Biochemist: The target is a phage tail assembly protein from Paenibacillus, possibly a single domain of it: MEIKLVIDKKEKTFTVPFVSARMLRKSVEFSKTRNTSDLSPEDLDEMADYTVDLFGAQFTRDNVYDGLSSHEFIPTVMYLMNAAVSKVNDDAGGNEDPNVRARA

The starting minibinder is: MSLAEQFLALVEDPNTTADDLYPIMKPMMDLVYDKAQATDDLDKKEAADKLLKKFHQVLFKLLIKGISPQDPQVKKEMRELAEAYVRVLEILNN

Structure prediction before any mutation:
């Protein structure tokens, strides 16, 4: 998973170093507590903070808000939240079992 | 084949997932946004904004609520979205 942000007028690309169970929990909590795409400013702050945490704080909340165009912010973060839930299964390529830790 | 035609083909495919849809919906939204930015006509900008909100509503259902693209109500909304996209692009290109 990656994100491209414009920082200091340059496009920078970041990758997710590690998807923790905490990030999975945050995605599930967001989905359970929101019923529509009519998001409050507090919801947007939570989405920006989710993005910072998902990428291991390689950038700030302000970098997210300033580095994405207005129409890209919501779709980008919604995609990341969904991808974080499924990334564990996709990264298991080459394993006998999608959940190799459970097999140990 | 146009983005709208590609999108509708995915909508009608019984095997389509949200991961199949997002890569088509993203450039559709980008095109609508870019054309709205290129005009000074406030009515055109408003039409584009309303369409983009509809895209966000559908994506929220697919990506946040995890509703299947095979859900009959979601399919209806996606068909309506494709029709609105074609109409709004005609307006923006005029």
């Amino acid at each position: 998973m990656e994100i491209k942000l414009v920082i200091d007028k340059k496009e920078k690309t970041f990758t997710v170093p590690f998807v923790s169970a905490r990030m999975l929990r945050k995605s599930v909590e967001f989905s359970k507590t929101r019923n529509t795409s009519d998001l409050s400013p507090e919801d947007l702050d939570e989405m920006a903070d989710y993005t910072v945490d998902l990428f291991g704080a390689q950038f700030t909340r302000d970098n997210v808000y300033d580095g994405l165009s207005s129409h890209e912010f919501i779709p980008t973060v919604m995609y990341l939240m969904n991808a974080a839930v499924s990334k564990v299964n996709d990264d298991a390529g080459g394993n006998e079992d999608p959940n190799v830790r459970a097999r140990a | 084949m146009s983005l709208a035609e590609q999108f509708l083909a995915l909508v009608e495919d019984p095997n389509t997932t949200a991961d199949d849809l997002y890569p088509i919906m993203k450039p559709m939204m980008d095109l609508v946004y870019d054309k709205a930015q290129a005009t000074d006509d406030l009515d055109k900008k408003e039409a584009a904004d309303k369409l983009l909100k509809k895209f966000h509503q559908v994506l929220f259902k697919l990506l946040i609520k995890g509703i299947s693209p095979q859900d009959p109500q979601v399919k209806k909304e996606m068909r309506e979205l494709a029709e609105a996209y074609v109409r709004v692009l005609e307006i923006l290109n005029n």

Structural biologist: All the structures and outcomes here are computed predictions, untested by experiment.

Biochemist: Is the binder's p.Pro23Phe variant a weaker or stronger partner for the target?

Structural biologist: Stronger, the predictions say. Pro23, in binder helix 2, has no consistent contact, whereas phenylalanine rests against target Tyr79, plausibly burying more nonpolar surface. Binder Leu59 also gains contact with target Pro75. This candidate becomes the incumbent, the design to build on and beat.

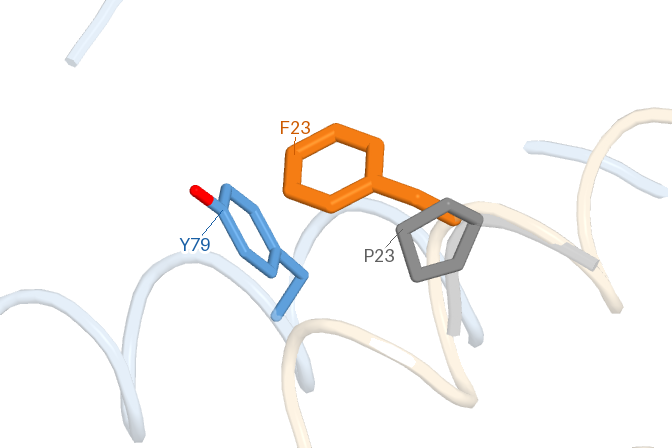
The p.Pro23Phe substitution beside target Tyr79, with the old side chain gray, the new one orange and target residues blue. In every panel, a dashed line is a polar contact in that particular model; the text counts only contacts that most of the models share.

Biochemist: What do p.Leu52Gln, p.His56Phe and p.Ile64Trp together do to the interaction?

Structural biologist: They are predicted to loosen it drastically, leaving no reliable binding arrangement. All lie in helix 3. In the incumbent, Leu52 grazes target His71, His56 meets target Pro75, and Ile64 nestles among target Phe30, Ser31, Met78 and Met81. Tryptophan may be too bulky there, but the three effects cannot be separated.

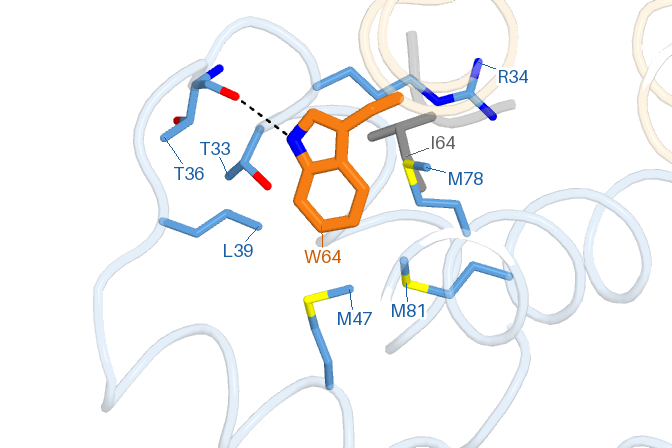
The p.Ile64Trp substitution near target Arg34, Met78 and Met81.

Biochemist: Would p.Gln57Arg be a step backward?

Structural biologist: No, in the model it is more like standing still. Either side chain only brushes target Ser37 from helix 3, so the added charge apparently finds no partner. The incumbent stays.

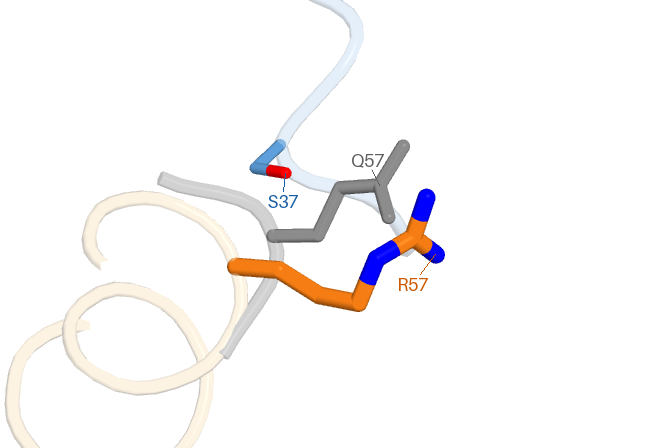
The p.Gln57Arg substitution beside target Ser37.

Biochemist: Does the p.Leu62Val variant bind more tightly than the incumbent?

Structural biologist: No, predicted binding is essentially unchanged, so Leu62 remains. Both residues sit at the margin, hardly reaching target Asn82. Binder Leu59 loses contact with target Pro75, and binder Leu63 with target Tyr79, at no evident cost.

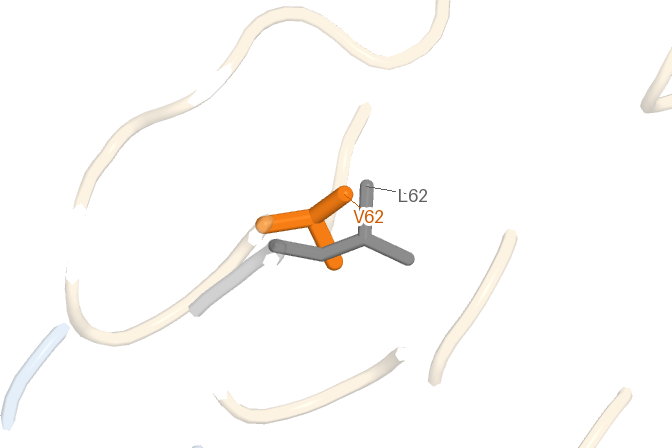
The p.Leu62Val substitution, with no target residue close enough to draw.

Biochemist: With p.Asp19Trp, p.His56Tyr and p.Lys65Tyr, does the binder still hold on as well?

Structural biologist: No, it is predicted to hold on far less well, and its placement becomes uncertain. Asp19 only skims target Tyr79 and Asn82 in the incumbent, but His56 touches target Pro75, and Lys65 hydrogen-bonds to the backbone of target Ser31 and Arg34. Crowding or lost hydrogen bonds could each be responsible.

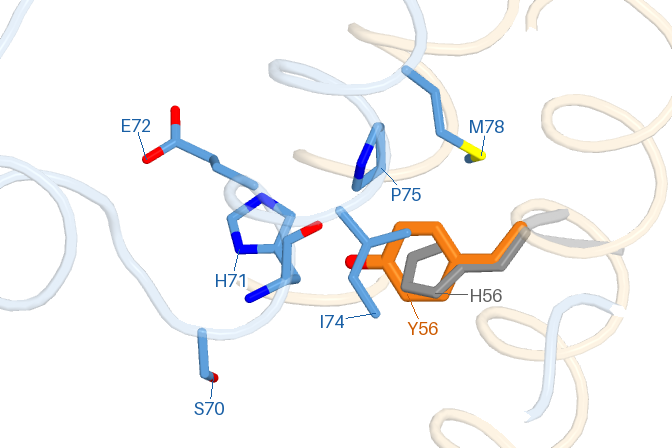
The p.His56Tyr substitution, overlaid on the incumbent's pose, near target His71, Ile74 and Pro75.

Biochemist: Does p.His56Asn make a weaker or stronger partner?

Structural biologist: Stronger, by prediction, and it becomes the incumbent. Asparagine lies against target Ile74, where histidine lay against Pro75. Binder Met29 and Leu59 also lose their packing on that proline, so the contacts alone don't explain the gain. A smaller polar side chain may simply fit better.

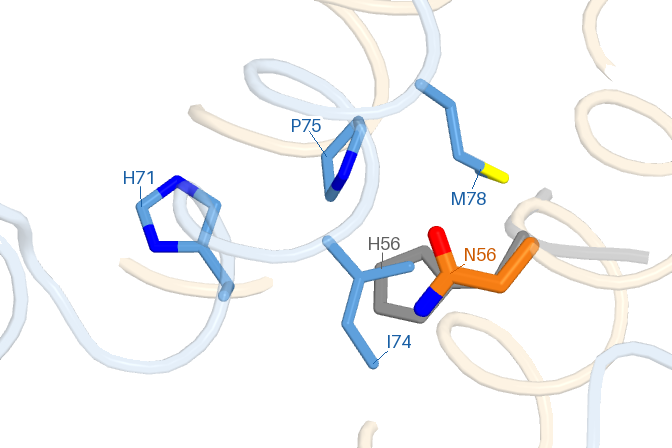
The p.His56Asn substitution near target Ile74 and Pro75.

Biochemist: What do p.Pro27Ala, p.Met29Gln and p.Leu52Phe do to the interaction?

Structural biologist: They tighten it in the model, and all three carry forward. Position 27 makes no lasting contact either way, and position 29 still just grazes target His71 and Pro75. Phe52 packs against target His71, which leucine scarcely reached, and binder Leu59 regains target Pro75. The new ring contact may help, as may removing a proline from helix 2, but no substitution can be credited alone.

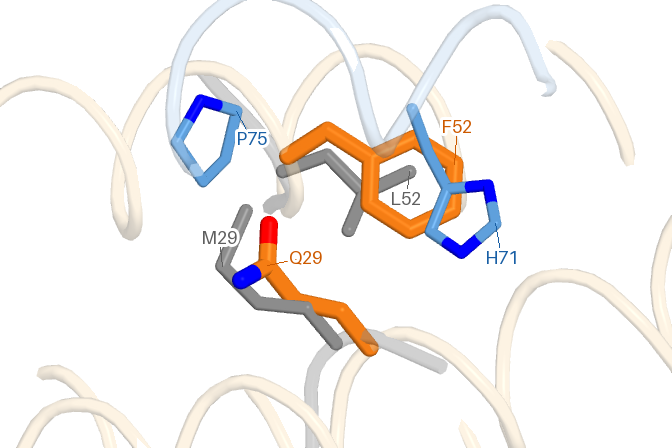
The p.Met29Gln and p.Leu52Phe substitutions near target His71 and Pro75.

Biochemist: Would combining p.Asp20Glu, p.Gln29Met and p.Lys65Gly be a step backward?

Structural biologist: Yes, predicted binding worsens, so they are dropped. Position 20 stays clear of the target, and the restored Met29 packs against target Pro75. Glycine, however, loses Lys65's hydrogen bonds to the target backbone and tends to destabilize helices. That makes it the likeliest cause, though it is not tested alone.

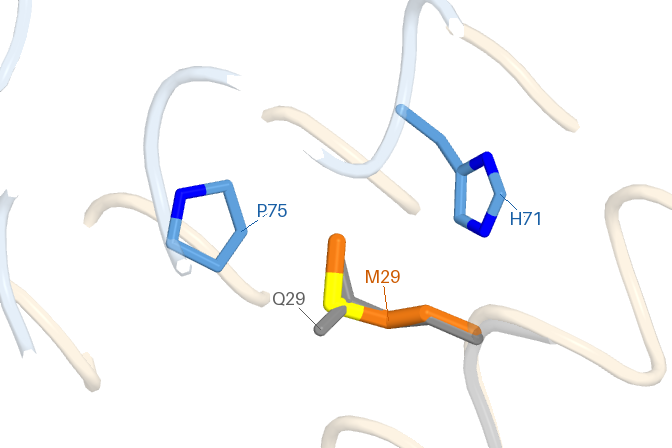
The p.Gln29Met substitution near target His71 and Pro75.

Biochemist: Does the p.Asp20Asn variant bind more tightly than the incumbent?

Structural biologist: No, computed binding is about the same. Neither residue engages the target consistently, so this charge in helix 2 seems unimportant. Asp20 stays.

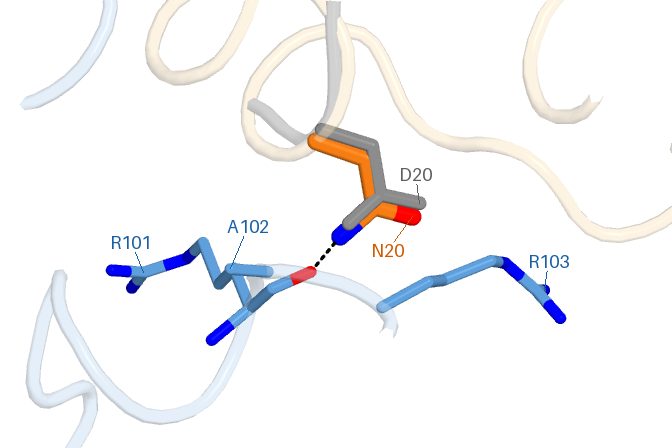
The p.Asp20Asn substitution with target Arg101, Ala102 and Arg103.

Biochemist: Does the binder hold on as well with p.Asp30Gln, p.Leu62Arg and p.Ile64Val?

Structural biologist: No, its predicted hold is far poorer, with no dependable docking geometry. This candidate replaces Asp30, which hydrogen-bonds to target His71, puts a charge at marginal position 62, and shortens the well-packed Ile64. Valine might underfill that site, but any of the three could contribute.

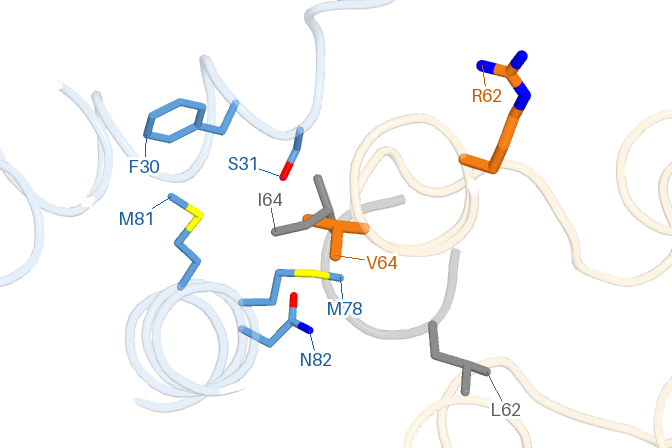
The p.Ile64Val and p.Leu62Arg substitutions with target Phe30, Met78, Met81 and Asn82.

Biochemist: Is p.Asp30Phe alone a weaker or stronger partner?

Structural biologist: Weaker, the model suggests, so Asp30 stays. Phenylalanine relieves the like-charge pairing with target Glu72, but only brushes target His71 and cannot replace the hydrogen bond. That bond seems to be worth more than the repulsion costs.

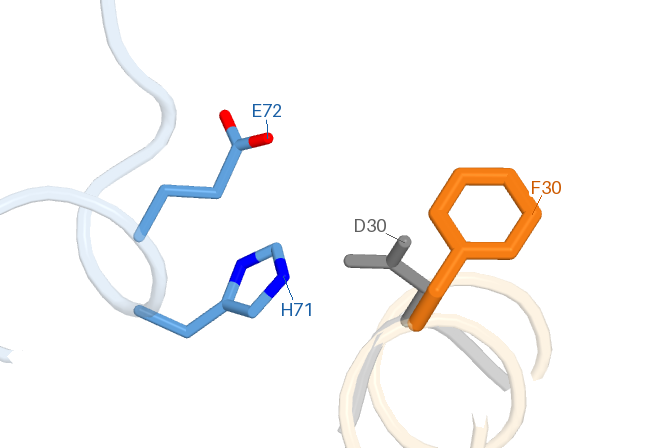
The p.Asp30Phe substitution near target His71 and Glu72.

Biochemist: What do p.Tyr22Ile, p.Phe60Tyr and p.Lys65Tyr do to the interaction?

Structural biologist: They are expected to loosen it severely, and no convincing complex emerges. In the incumbent, Tyr22 covers target Pro75 and Tyr79, Phe60 lies against Met78 and the target loop from Arg34 to Ser37, and Lys65 bonds to the target backbone. With three well-connected residues changed together, the blame cannot be divided.

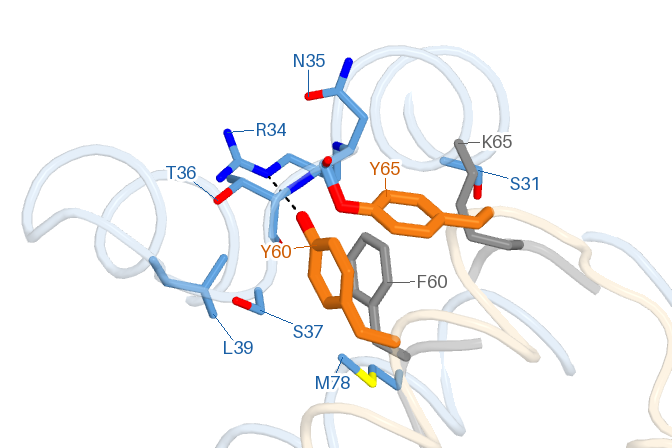
The p.Phe60Tyr and p.Lys65Tyr substitutions near target Ser31, Arg34 to Ser37, and Met78.

Biochemist: Would p.Phe52Tyr be a step backward?

Structural biologist: No, it is predicted to stand still. Both rings pack against target His71, and the hydroxyl appears to add nothing. Phe52 remains.

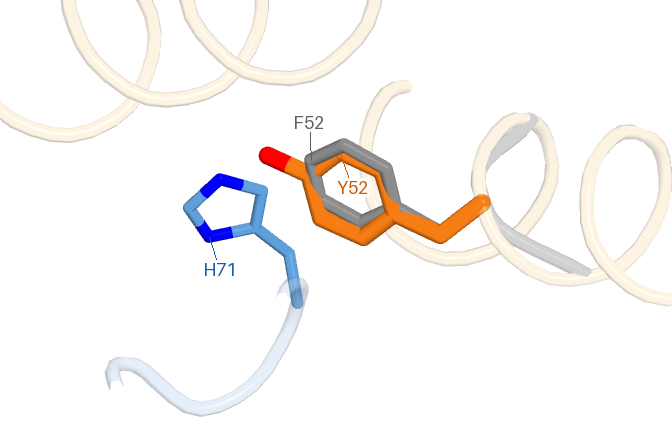
The p.Phe52Tyr substitution beside target His71.

Biochemist: Does the p.Asn56Met variant bind more tightly than the incumbent?

Structural biologist: No, predicted binding is weaker, and Asn56 stays. Methionine keeps the contact with target Ile74 and even reaches target Ser37. Since histidine also does worse than asparagine, the site probably prefers a compact side chain to extra contact.

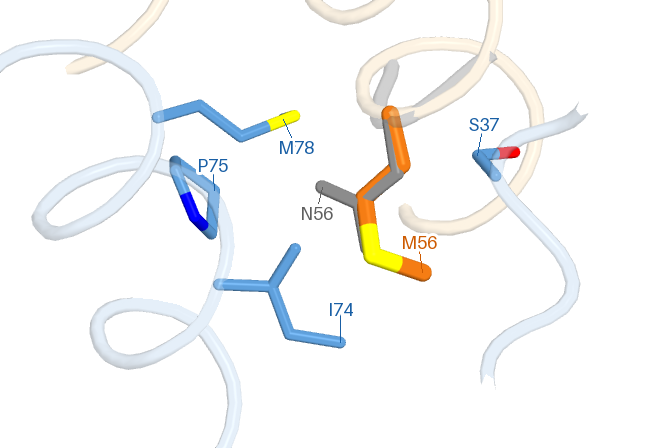
The p.Asn56Met substitution near target Ser37 and Ile74.

Biochemist: Does the p.Ile64Tyr variant hold on as well as the incumbent?

Structural biologist: No, far less well in the prediction. Tyrosine keeps contact with target Phe30, Ser31 and Met78, trades Met81 for Arg34, and hydrogen-bonds to the backbone of target Phe30. But binder Phe60 loses target Arg34 and Asn35, and binder Leu63 loses a backbone hydrogen bond to target Asn82. The larger ring seems to disturb its neighbors' fit, so Ile64 is retained.

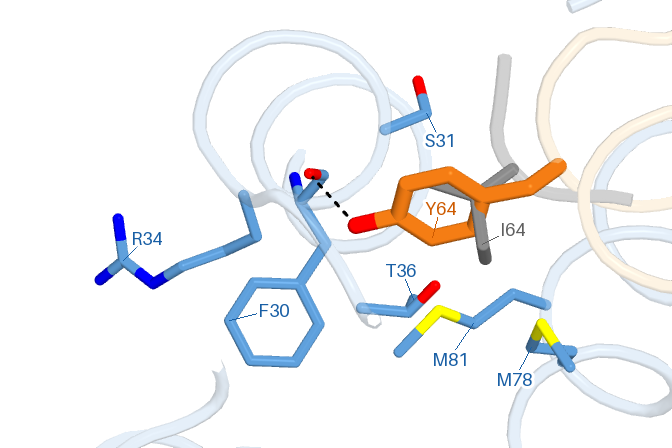
The p.Ile64Tyr substitution near target Phe30, Ser31, Arg34, Met78 and Met81.

Biochemist: Is the p.Tyr33Asp variant a weaker or stronger partner?

Structural biologist: Apparently neither, going by the model. Tyr33, in helix 2, touches target Ser69 and His71, while aspartate keeps only His71. The ring seems dispensable, but the incumbent stands.

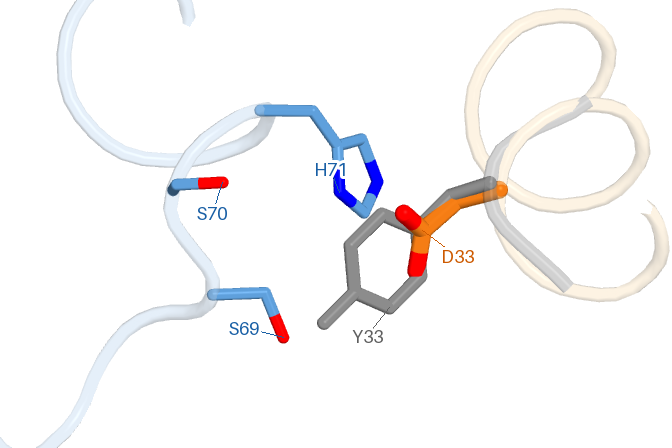
The p.Tyr33Asp substitution near target Ser69 and His71.

Biochemist: What does p.Asp19Thr do to the interaction?

Structural biologist: Nothing notable; the predicted interaction holds. In the incumbent, Asp19 forms a salt bridge with target Arg101, whereas threonine merely skims target Tyr79. The bridge evidently adds little, perhaps because water competes for it. The substitution is not adopted.

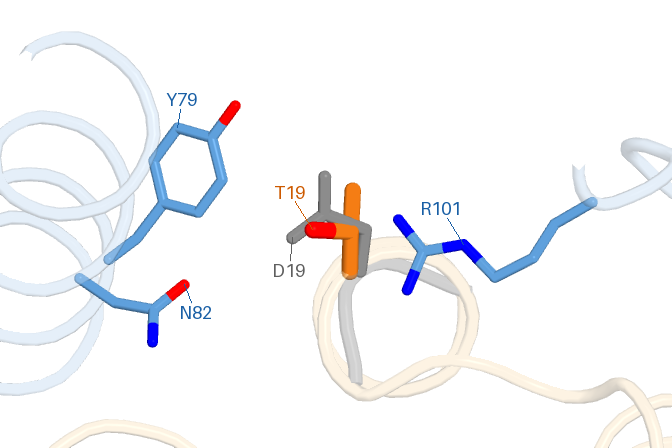
The p.Asp19Thr substitution near target Tyr79, Asn82 and Arg101.

Biochemist: Which design is best overall?

Structural biologist: The one carrying p.Pro23Phe, p.Pro27Ala, p.Met29Gln, p.Leu52Phe and p.His56Asn. It is predicted to bind far better than the starting design, with a confidently modelled interface.

Its sequence is: MSLAEQFLALVEDPNTTADDLYFIMKAMQDLVYDKAQATDDLDKKEAADKLFKKFNQVLFKLLIKGISPQDPQVKKEMRELAEAYVRVLEILNN

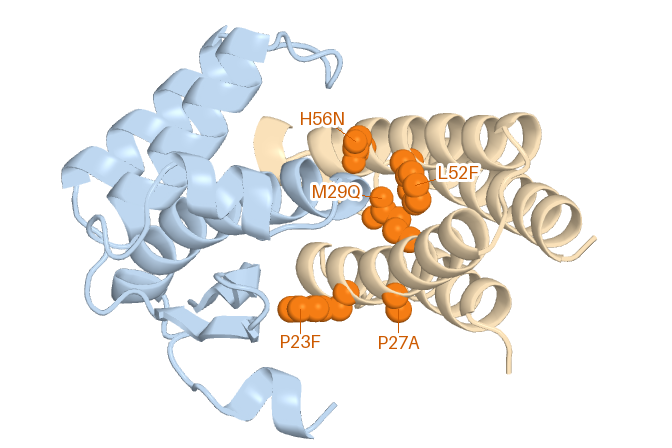
The final complex, with the target pale blue, the binder pale orange and side chains that differ from the start as orange spheres.

Biochemist: What does this target want from a binder?

Structural biologist: The predictions favor nonpolar packing from two helices along the target's His71 to Asn82 stretch and the neighboring patch from Phe30 to Ser37. Binder helix 3 supplies Leu59, Phe60, Leu63 and Ile64, with isoleucine the best tried at 64. Helix 2 supplies the aromatic Tyr22 and Phe23 against target Tyr79. Position 56 favors a compact asparagine, and either phenylalanine or tyrosine at 52 suits target His71.

Among the binder's polar residues, Asp30 is worth keeping for its hydrogen bond to target His71. Lys65 probably is too, although it only ever changes in combination. Lys26 pairs with target Glu72, but its value is untested. Positions 19, 20, 33, 57 and 62 tolerate the single substitutions tried.

The predictions argue against a large ring at 64, bulkier residues at 56, and trading Asp30's hydrogen bond for a nonpolar ring. An added contact is of little use if it spoils the surrounding fit.